A tryptophan sits exposed in a loop of this target, between a proline and a cysteine, and it gives a binder a broad aromatic face to press against. The target is a DUF6980 domain-containing protein from Gammaproteobacteria, and the binder is a small protein of three helices. Everything said here about structure and binding is computed; none of it has been measured.

Target sequence: MNCSDFKKYWIEGDINDLDADLQEKVLDHFHSCEACSDAALAATLENRGVKVCDYPCVHMAQYAEFYCEQHPDAKDCHDAVIHYDEVFDEYSIPHGDGASQMTIKNCPWCGTKLPASKRDLWFSKLESLGFDDPWDQEIPKEFKSKLWRQHS
Starting binder sequence: NELEEIAEEIKELHREVLRFLRKRHDFENKEVLKFFLRKLEKFLYFVPFLQKQKDGKEKIKQKKIKKIVPKLKVIKPFLEIIKEKN

In silico complex, binder last:
Amino acid sequence: MNCSDFKKYWIEGDINDLDADLQEKVLDHFHSCEACSDAALAATLENRGVKVCDYPCVHMAQYAEFYCEQHPDAKDCHDAVIHYDEVFDEYSIPHGDGASQMTIKNCPWCGTKLPASKRDLWFSKLESLGFDDPWDQEIPKEFKSKLWRQHS
Amino acid sequence: NELEEIAEEIKELHREVLRFLRKRHDFENKEVLKFFLRKLEKFLYFVPFLQKQKDGKEKIKQKKIKKIVPKLKVIKPFLEIIKEKN
Repeated sequence: MNCSDFKKYWIEGDINDLDADLQEKVLDHFHSCEACSDAALAATLENRGVKVCDYPCVHMAQYAEFYCEQHPDAKDCHDAVIHYDEVFDEYSIPHGDGASQMTIKNCPWCGTKLPASKRDLWFSKLESLGFDDPWDQEIPKEFKSKLWRQHS
Repeated sequence: NELEEIAEEIKELHREVLRFLRKRHDFENKEVLKFFLRKLEKFLYFVPFLQKQKDGKEKIKQKKIKKIVPKLKVIKPFLEIIKEKN
């Protein structure tokens, strides 16, 4: 099966309507072709309302958007393997039962470079505004979300 | 049931490989671990799809399960060897 046929059956069609033999060929191509499997994952995420283009790669879109109904705080969920901090624009891997976070610089799945953490900039900007202990002070509201680092 | 047990095993291996990659920035086998991580990712995506299969497709489900199990048996001993080196 070539990539064009895969896109026809998986992305443009419904593989659940295929006969068993053709469905097996589509699924075997999914497992063997990285470009097609990434495209299929992206299409699935877009159908769920995720803007994949807002993320460094399809894997960050998938894993940073993870939600578990039984664990509303993703740090409490064993299945949440990536954490994204929108304030600092920072991707990390939870460690030690969620007690610590290990910042990553590249996607472990595809190697795509991830954004540099904005943590030092956040502290520096607040200090310039008179907030030298932001954890114990009432800081401006925009610094509690991604708004502080957005222009205009 | 069997598919659910395999899915949980895949999730555990997926987390294990990911934790090794973040700790082993200069580790010689990094590319092999990334390869296993990608394989496990595809299996996790695949499992929910198999759970939604219509009646009369149980042969495909069992055939895919039989393909996944030997690959898991290769990944586990390799991870144990890497753990012992470090």

The tryptophan is the target's Trp109. In the starting model, the binder's Leu18 and Leu37 rest on it and on neighbouring Pro108, while Glu41 reaches the target's His59 and Tyr63. At one end of the site, the binder's Lys11 and Arg15 pair with the target's Asp79. Further along, helix 2 of the binder crosses a helical surface containing the target's Trp10, Leu27, Phe30 and His31, and lysines on helix 3 face the target's Glu24 and Asp28. The starting design is the first current lead, and each variant is compared with whichever lead stands at the time.

The first variant combines R15L on helix 1, K42M on helix 2 and K67R on helix 3, and it is expected to weaken binding severely. In the lead, Arg15 pairs with the target's Asp79, Lys42 with Glu34, and Lys67 with Glu24 and Asp28. The model finds no reliable placement for the variant, so its new contacts can't be read. R15L removes a charge that answers Asp79, which may contribute, but the three mutations aren't separated. The starting design remains the lead.

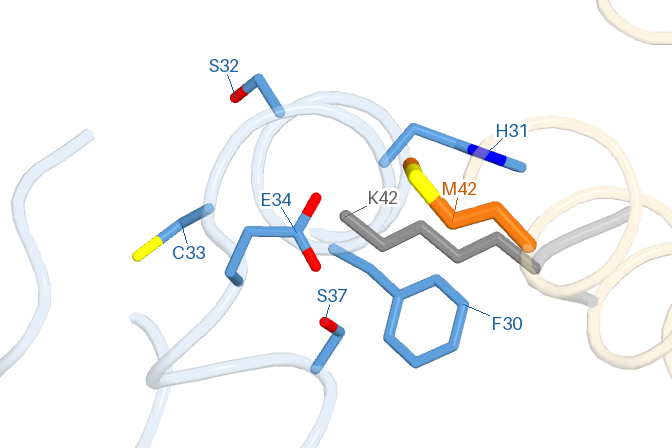
K42M laid onto the earlier design's pose, with the old side chain gray, the new one orange, and the target's Phe30, His31 and Glu34 among the residues in blue. These views use one predicted model apiece and draw its polar contacts as dashes; the text goes by what most predictions agree on, which may be fewer bonds.

Next is the binder carrying R19K, L37V and Q53F, which is predicted to underperform the current lead by a wide margin. Leu37, on helix 2, covers the target's Pro108 and Trp109; Gln53, in the loop after it, only just reaches Asn16 and Gln23; Arg19 has no steady contact. Again the pose can't be trusted. Valine is smaller than leucine and may cover the tryptophan less well, though the other two mutations could matter as much. The lead stays put.

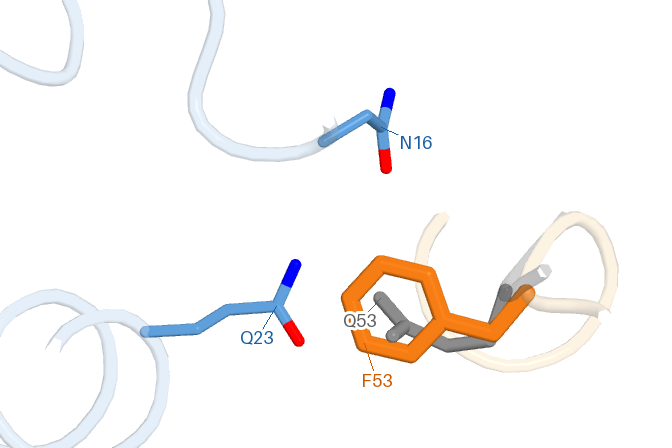
Q53F laid onto the earlier design's pose, near the target's Asn16 and Gln23.

E41L is a single mutation in the middle of helix 2, and this variant's engagement with the target likely fades drastically. Glu41 hydrogen-bonds to the target's His59 and Tyr63 and lies against Trp109. Leucine can't make those hydrogen bonds, which probably explains much of the loss, although the variant's own pose is too uncertain to inspect. Glu41 is kept.

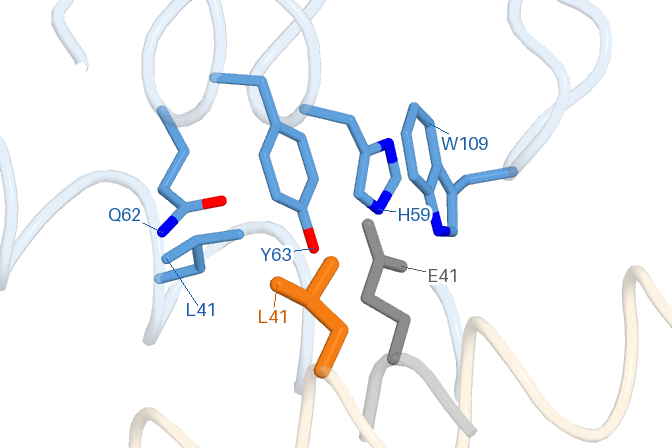
E41L beside the target's His59, Tyr63 and Trp109.

R22L, on helix 1, is expected to improve binding. Arg22 hydrogen-bonds to the target's His95 and to the backbone of Pro94, and packs against Ile93, His95 and Met102. Leu22 gives up both hydrogen bonds and settles on Ile93, Met102 and Ile104. This patch is largely hydrophobic, so an uncharged side chain may simply suit it better than arginine. The variant becomes the current lead, and R22L is carried forward.

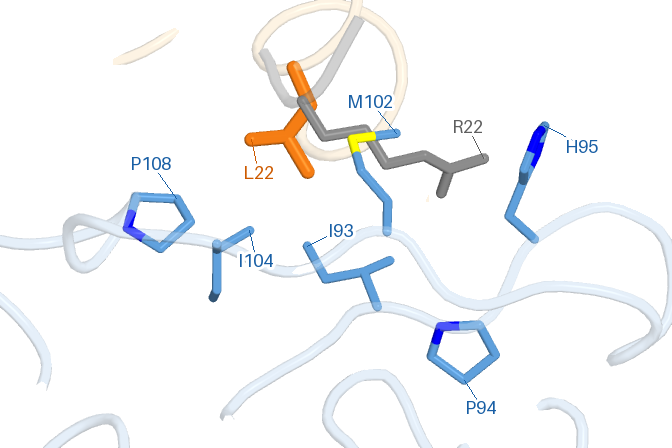
R22L near the target's Ile93, His95, Met102 and Ile104.

Now consider the binder with K34R alone, which is predicted to match the current lead. Lys34, near the start of helix 2, makes no steady contact. Arg34 hydrogen-bonds to the backbone of the target's Pro108, but elsewhere the binder's Tyr45 loses its hydrogen bond to Trp10 and its packing on Ala40. The gain and the losses may offset each other. K34R isn't carried forward.

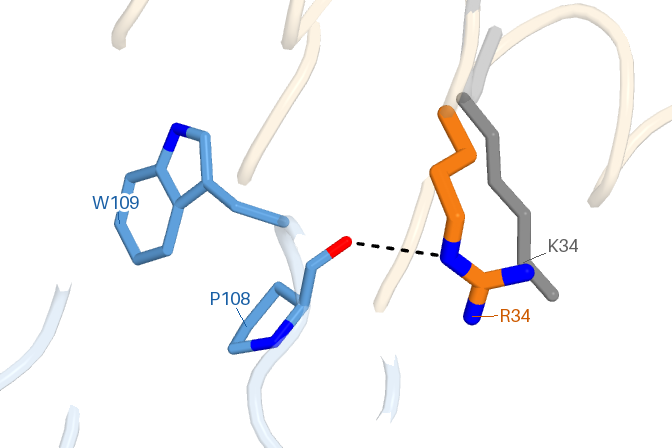
K34R beside the target's Pro108 and Trp109.

With R15T, L18F and R38H together, the variant's engagement with the target likely collapses. The lead's Arg15 pairs with the target's Asp79, Leu18 sits on Ile93, Pro108 and Trp109, and Arg38 forms salt bridges with Glu34 and Asp38 while lying on Trp109. No dependable pose emerges to show what replaces these contacts. Phenylalanine is bulkier than leucine and may not fit at 18, but two polar contact points change at the same time. The lead is unchanged.

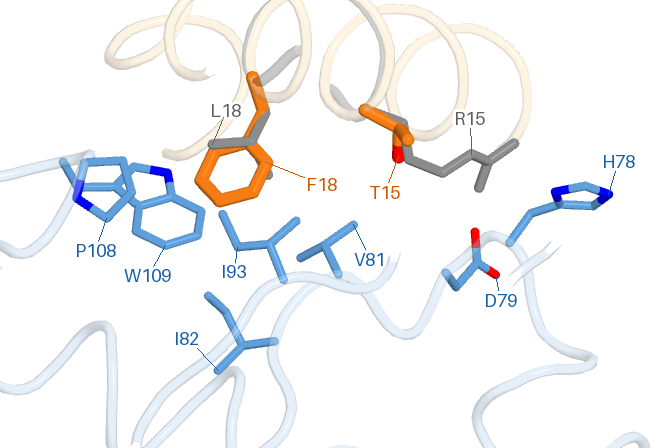
L18F and R15T, with the target's Asp79, Ile93, Pro108 and Trp109 nearby.

K42R, Y45M and F46M on helix 2, joined by K63R on helix 3, are expected to leave binding about as it is. Arg42 keeps the salt bridge to the target's Glu34 and the packing on Phe30, His31 and Ser37. Met45 retains Phe30 and Leu41 but loses Trp10, Ala40 and Thr44; Met46 moves from Leu27 to Phe30; Arg63 gains a salt bridge with Glu24. Gains and losses may roughly cancel. None of the four is carried forward.

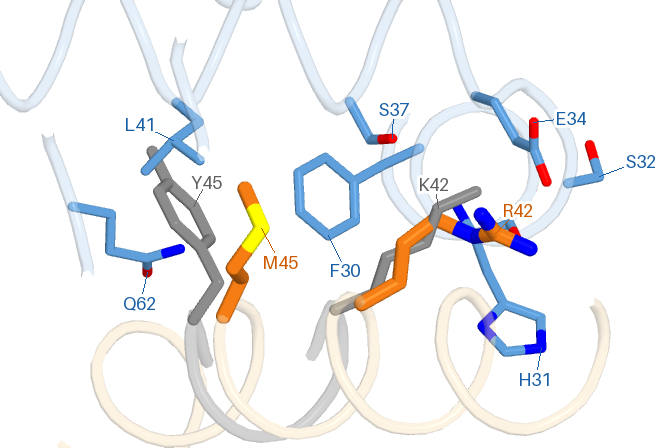
K42R and Y45M facing the target's Phe30, His31, Glu34 and Leu41.

The following variant carries H14R, K34R, F46M and D55G, and it is predicted to outperform the current lead. His14, on helix 1, hydrogen-bonds to the target's Tyr63 and Trp109. Arg14 keeps the Tyr63 bond, packs on Val81 and adds a salt bridge with Asp79, while Arg15 gives up its own. Arg34 bonds to the backbone of Cys107 and Pro108, and Met46 touches Leu27, Phe30 and His31. Residue 55, in the loop, makes no steady contact either way. The positive charge beside Asp79 is a plausible help, but no variant isolates it. All four mutations enter the new lead.

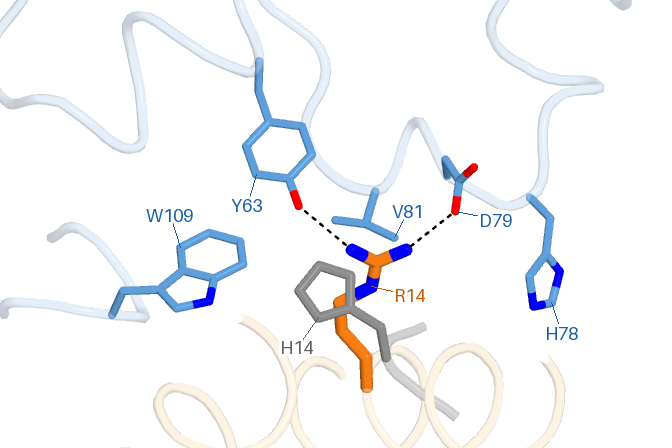
H14R near the target's Tyr63, Asp79, Val81 and Trp109.

R15S, L37I, K39E and K67Y come next, and the variant's engagement with the target likely fades. Ser15 hardly reaches the target's His78 and Val81, where Arg15 hydrogen-bonds to the backbone of one and packs on the other. Ile37 keeps Trp109 but loses Pro108. Glu39 still hydrogen-bonds to His31, and Tyr67 trades a salt bridge with Asp28 for contact with His31. The short serine probably gives up useful reach, though its share of the loss is unknown. The lead holds.

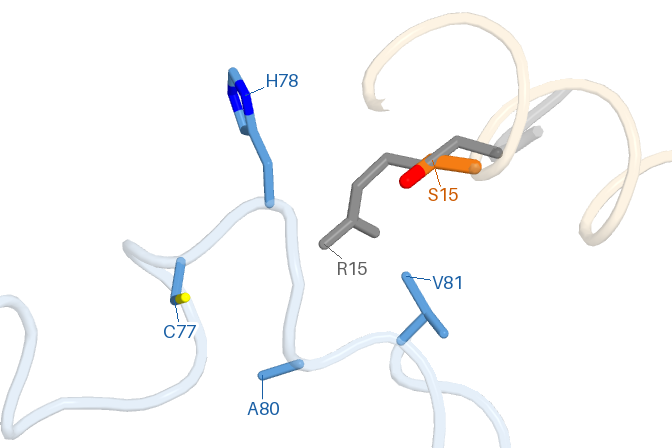
R15S near the target's His78 and Val81.

R15L, L18W and F49R are expected to weaken binding severely. In the lead, Leu18 covers the target's Val81, Ile93, Pro108 and Trp109, and Phe49, near the end of helix 2, packs on Ile15, Asn16 and Leu27. The variant has no pose firm enough to interpret. F49R places a charge where an aromatic ring meets greasy residues, a likely liability, but the result belongs to all three mutations. Nothing is carried forward.

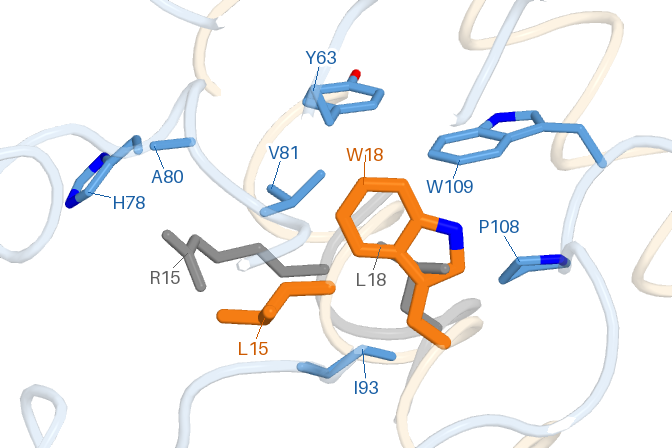
L18W and R15L near the target's Val81, Ile93, Pro108 and Trp109.

Here the binder carries E12A, R34Y, R38K and F43V, and it is predicted to fall far short of the current lead. Ala12 loses the hydrogen bond to the target's His78. Tyr34 still packs on Pro108 but no longer bonds to the backbone there or at Cys107. Lys38 hardly touches Glu34 and Trp109, and Val43 no longer reaches His31. Four side chains lose contact together, and the shorter ones may lack reach; their separate costs can't be told. The lead remains.

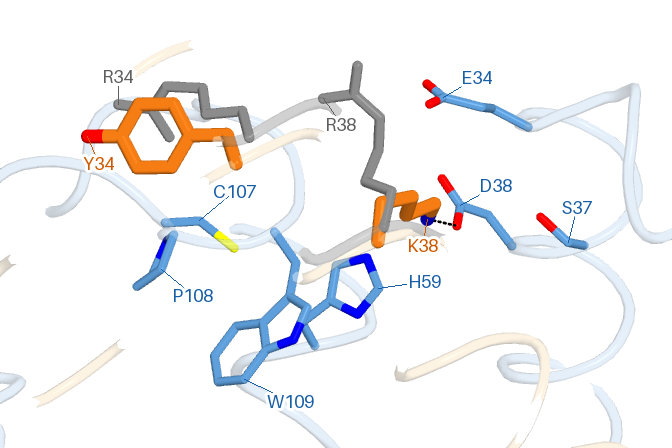
R38K and R34Y beside the target's Glu34, Cys107, Pro108 and Trp109.

L37K is tested alone, and this variant's engagement with the target likely drops steeply. On paper Lys37 looks busy: it forms salt bridges with the target's Glu34 and Asp38, hydrogen-bonds to His59 and still packs on Trp109. What it loses is Pro108. Burying a charged side chain at a largely hydrophobic contact probably costs more than the new polar contacts return. Leu37 stays.

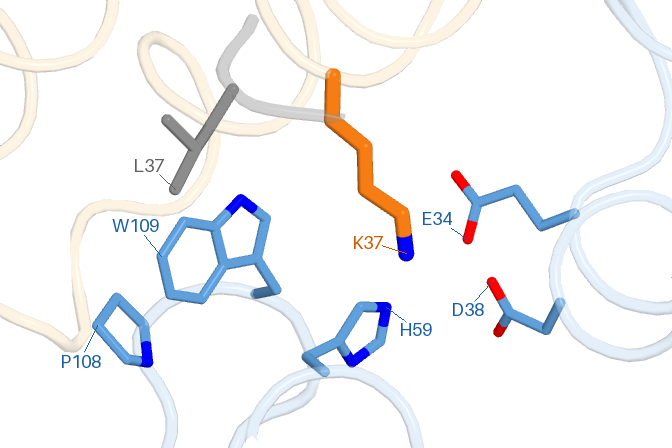
L37K among the target's Glu34, Asp38, His59, Pro108 and Trp109.

F43L, F49L and K57R together are expected to weaken binding. Leu43 keeps its packing on the target's His31. Leu49 touches Trp10 but leaves Ile15, Asn16 and Leu27. Arg57, in the loop before helix 3, keeps its hydrogen bond to the backbone of Leu18 but loses the one to Asn16, along with packing on Ala20 and Gln23. Leucine offers less surface than phenylalanine, a possible factor at 49. The lead is unchanged.

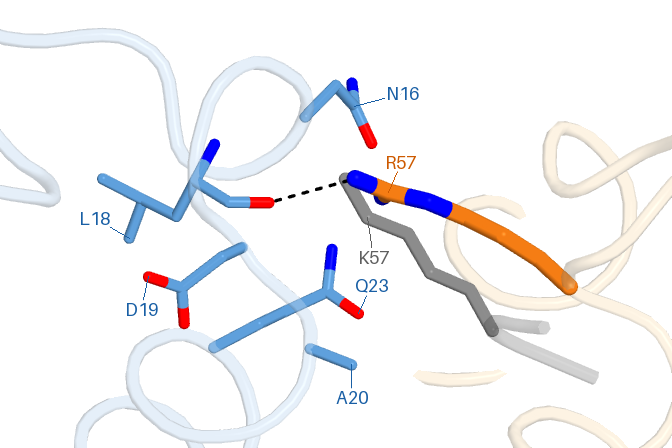
K57R near the target's Asn16, Leu18, Ala20 and Gln23.

The next binder carries R38Y, K57I and K63R, and it is predicted to underperform the current lead. Tyr38 packs on the target's Glu34, His59 and Trp109 and hydrogen-bonds to Asp38, but the salt bridge with Glu34 is gone. Ile57 loses its hydrogen bonds to the backbone of Asn16 and Leu18, while Arg63 holds Glu24 just as lysine does. Losing positive charge near Glu34 may hurt, as may losing the polar contacts at 57. The lead stays.

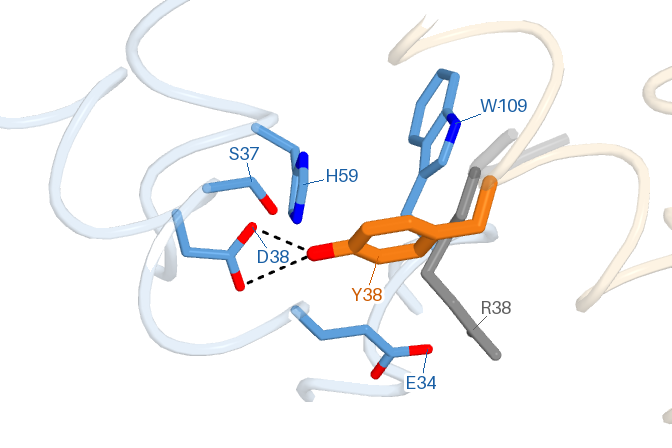
R38Y near the target's Glu34, Asp38, His59 and Trp109.

For K11S, F43L, M46Y and K57N in combination, the variant's engagement with the target likely falls away sharply. Ser11 keeps only a hydrogen bond to the target's Asp79 in place of a salt bridge. Leu43 still packs on His31, Tyr46 loses Phe30 but keeps Leu27 and His31, and Asn57 makes no steady contact. The missing charge opposite Asp79 is one plausible cause among several. None of these mutations is kept.

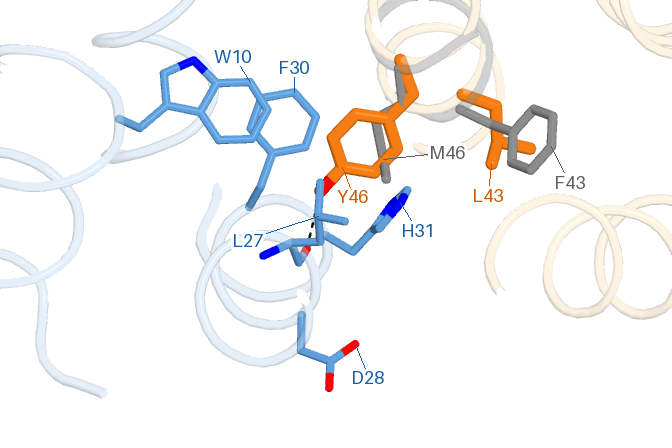
M46Y and F43L near the target's Leu27, Phe30 and His31.

R14I, L18R, F43Y and Q53F are expected to weaken binding severely. The lead's Arg14 bridges to the target's Asp79 and bonds to Tyr63, Leu18 fills the space against Val81, Ile93, Pro108 and Trp109, and Phe43 lies on His31. The model offers no trustworthy pose. Charge and greasiness trade places between 14 and 18, a poor match to both surroundings, although the other two mutations may add to the damage. The lead stands.

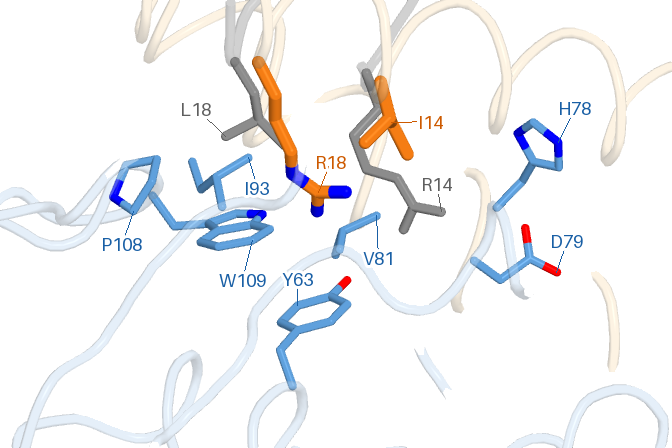
L18R and R14I near the target's Tyr63, Asp79, Ile93 and Trp109.

Another variant brings together R34F, R38M and K57F, and it is predicted to fall far behind the current lead. Phe34 keeps its packing on the target's Pro108 but not the hydrogen bonds to the backbone of Cys107 and Pro108. Met38 touches His59 and Trp109 without the salt bridge to Glu34, and Phe57 keeps only Gln23. Three positive charges disappear from an interface with several acidic residues, which probably hurts overall. The lead is retained.

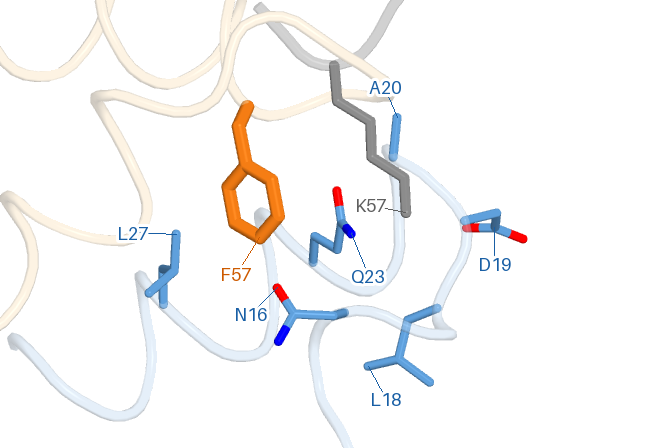
K57F near the target's Asn16, Leu18, Ala20 and Gln23.

With L22S on helix 1, G56I in the loop and K64Q on helix 3, the variant's engagement with the target likely intensifies. Ser22 keeps the target's Ile93 and Met102, drops Ile104 and hydrogen-bonds to His95. Ile56 packs on Ile15 and Gln23, where glycine has no steady contact. Gln64 stays on Leu27 and exchanges a salt bridge with Asp28 for hydrogen bonds to Asp28 and His31. The added hydrophobic contact at 56 may help, but the three mutations aren't separated. All three are carried into the new lead.

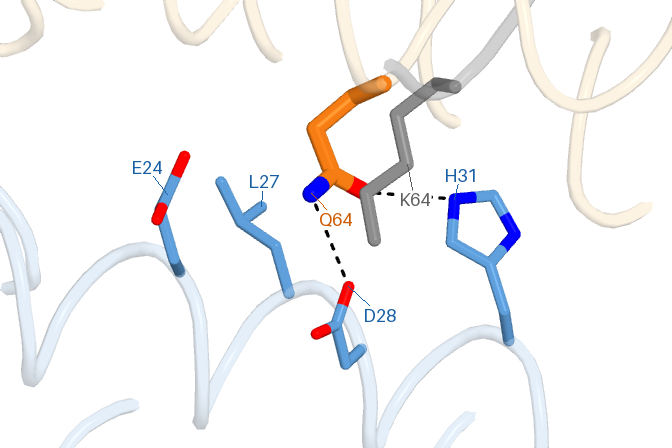
K64Q near the target's Glu24, Leu27, Asp28 and His31.

K42H alone is expected to leave binding about as it is. His42 still packs on the target's Phe30, His31 and Ser37 and gains a hydrogen bond to Ser37, but it loses the salt bridge with Glu34 and the bond to the backbone of His31. The retained packing may be enough to compensate. The mutation isn't carried forward, so Lys42 remains.

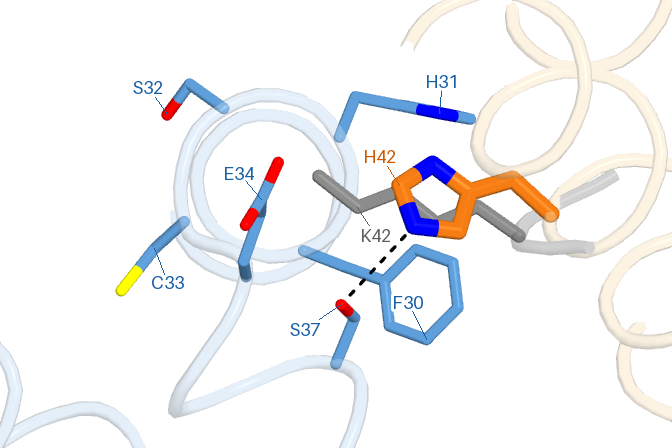
K42H near the target's Phe30, His31, Glu34 and Ser37.

The overall best is therefore the lead established by L22S, G56I and K64Q. Relative to the start it carries H14R, R22S, K34R, F46M, D55G, G56I and K64Q, and it is predicted to bind far better.

Final binder sequence: NELEEIAEEIKELRREVLRFLSKRHDFENKEVLRFFLRKLEKFLYMVPFLQKQKGIKEKIKQKQIKKIVPKLKVIKPFLEIIKEKN

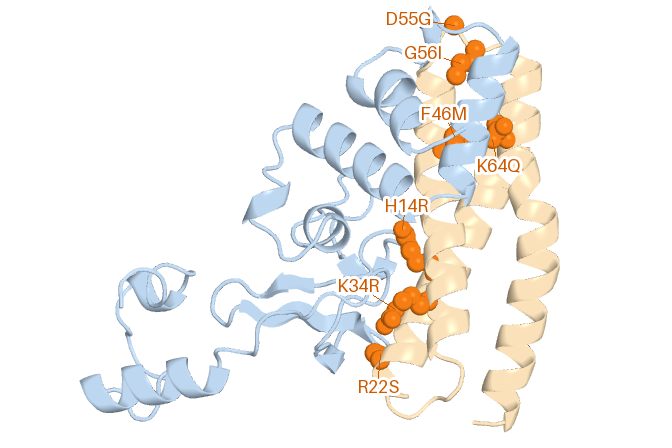
The whole final complex, with the target pale blue, the binder pale orange, and side chains that differ from the start shown as orange spheres.

What the predictions favor is a binder that treats this site as several different surfaces. Around the target's Pro108 and Trp109 they favor leucine at binder positions 18 and 37. The evidence is cleanest at 37, where lysine alone does serious harm; valine and isoleucine there, and phenylalanine, tryptophan or arginine at 18, appear only in losing combinations. Glu41 is worth keeping for the target's His59, since leucine alone is predicted to be very costly.

Near the target's Asp79, the better models carry positive charge at 11 and 14, and removing it coincides with large losses, always alongside other mutations. Arg15 and Arg38 also look worth keeping, with the same caution. At 22, by the target's Ile93 and Met102, a smaller uncharged side chain is favored over arginine: leucine helps by itself, and serine belongs to a later winning set.

Over the target's Leu27, Phe30 and His31, methionine at 46 is compatible with the best design, and 42 is forgiving, with histidine alone holding level. Phe49 suits its greasy neighbours; arginine and leucine there both sit in weaker variants. In the loop, every replacement of Lys57 accompanies a loss, while Ile56 accompanies a gain, and neither effect is isolated.

The things to avoid, then, are charge pressed onto the proline and tryptophan, lost hydrogen-bonding ability at 41, and a count of new polar contacts taken as proof of improvement. L37K gains several and is still predicted to fail. Whether any of these designs truly binds remains for experiment to settle.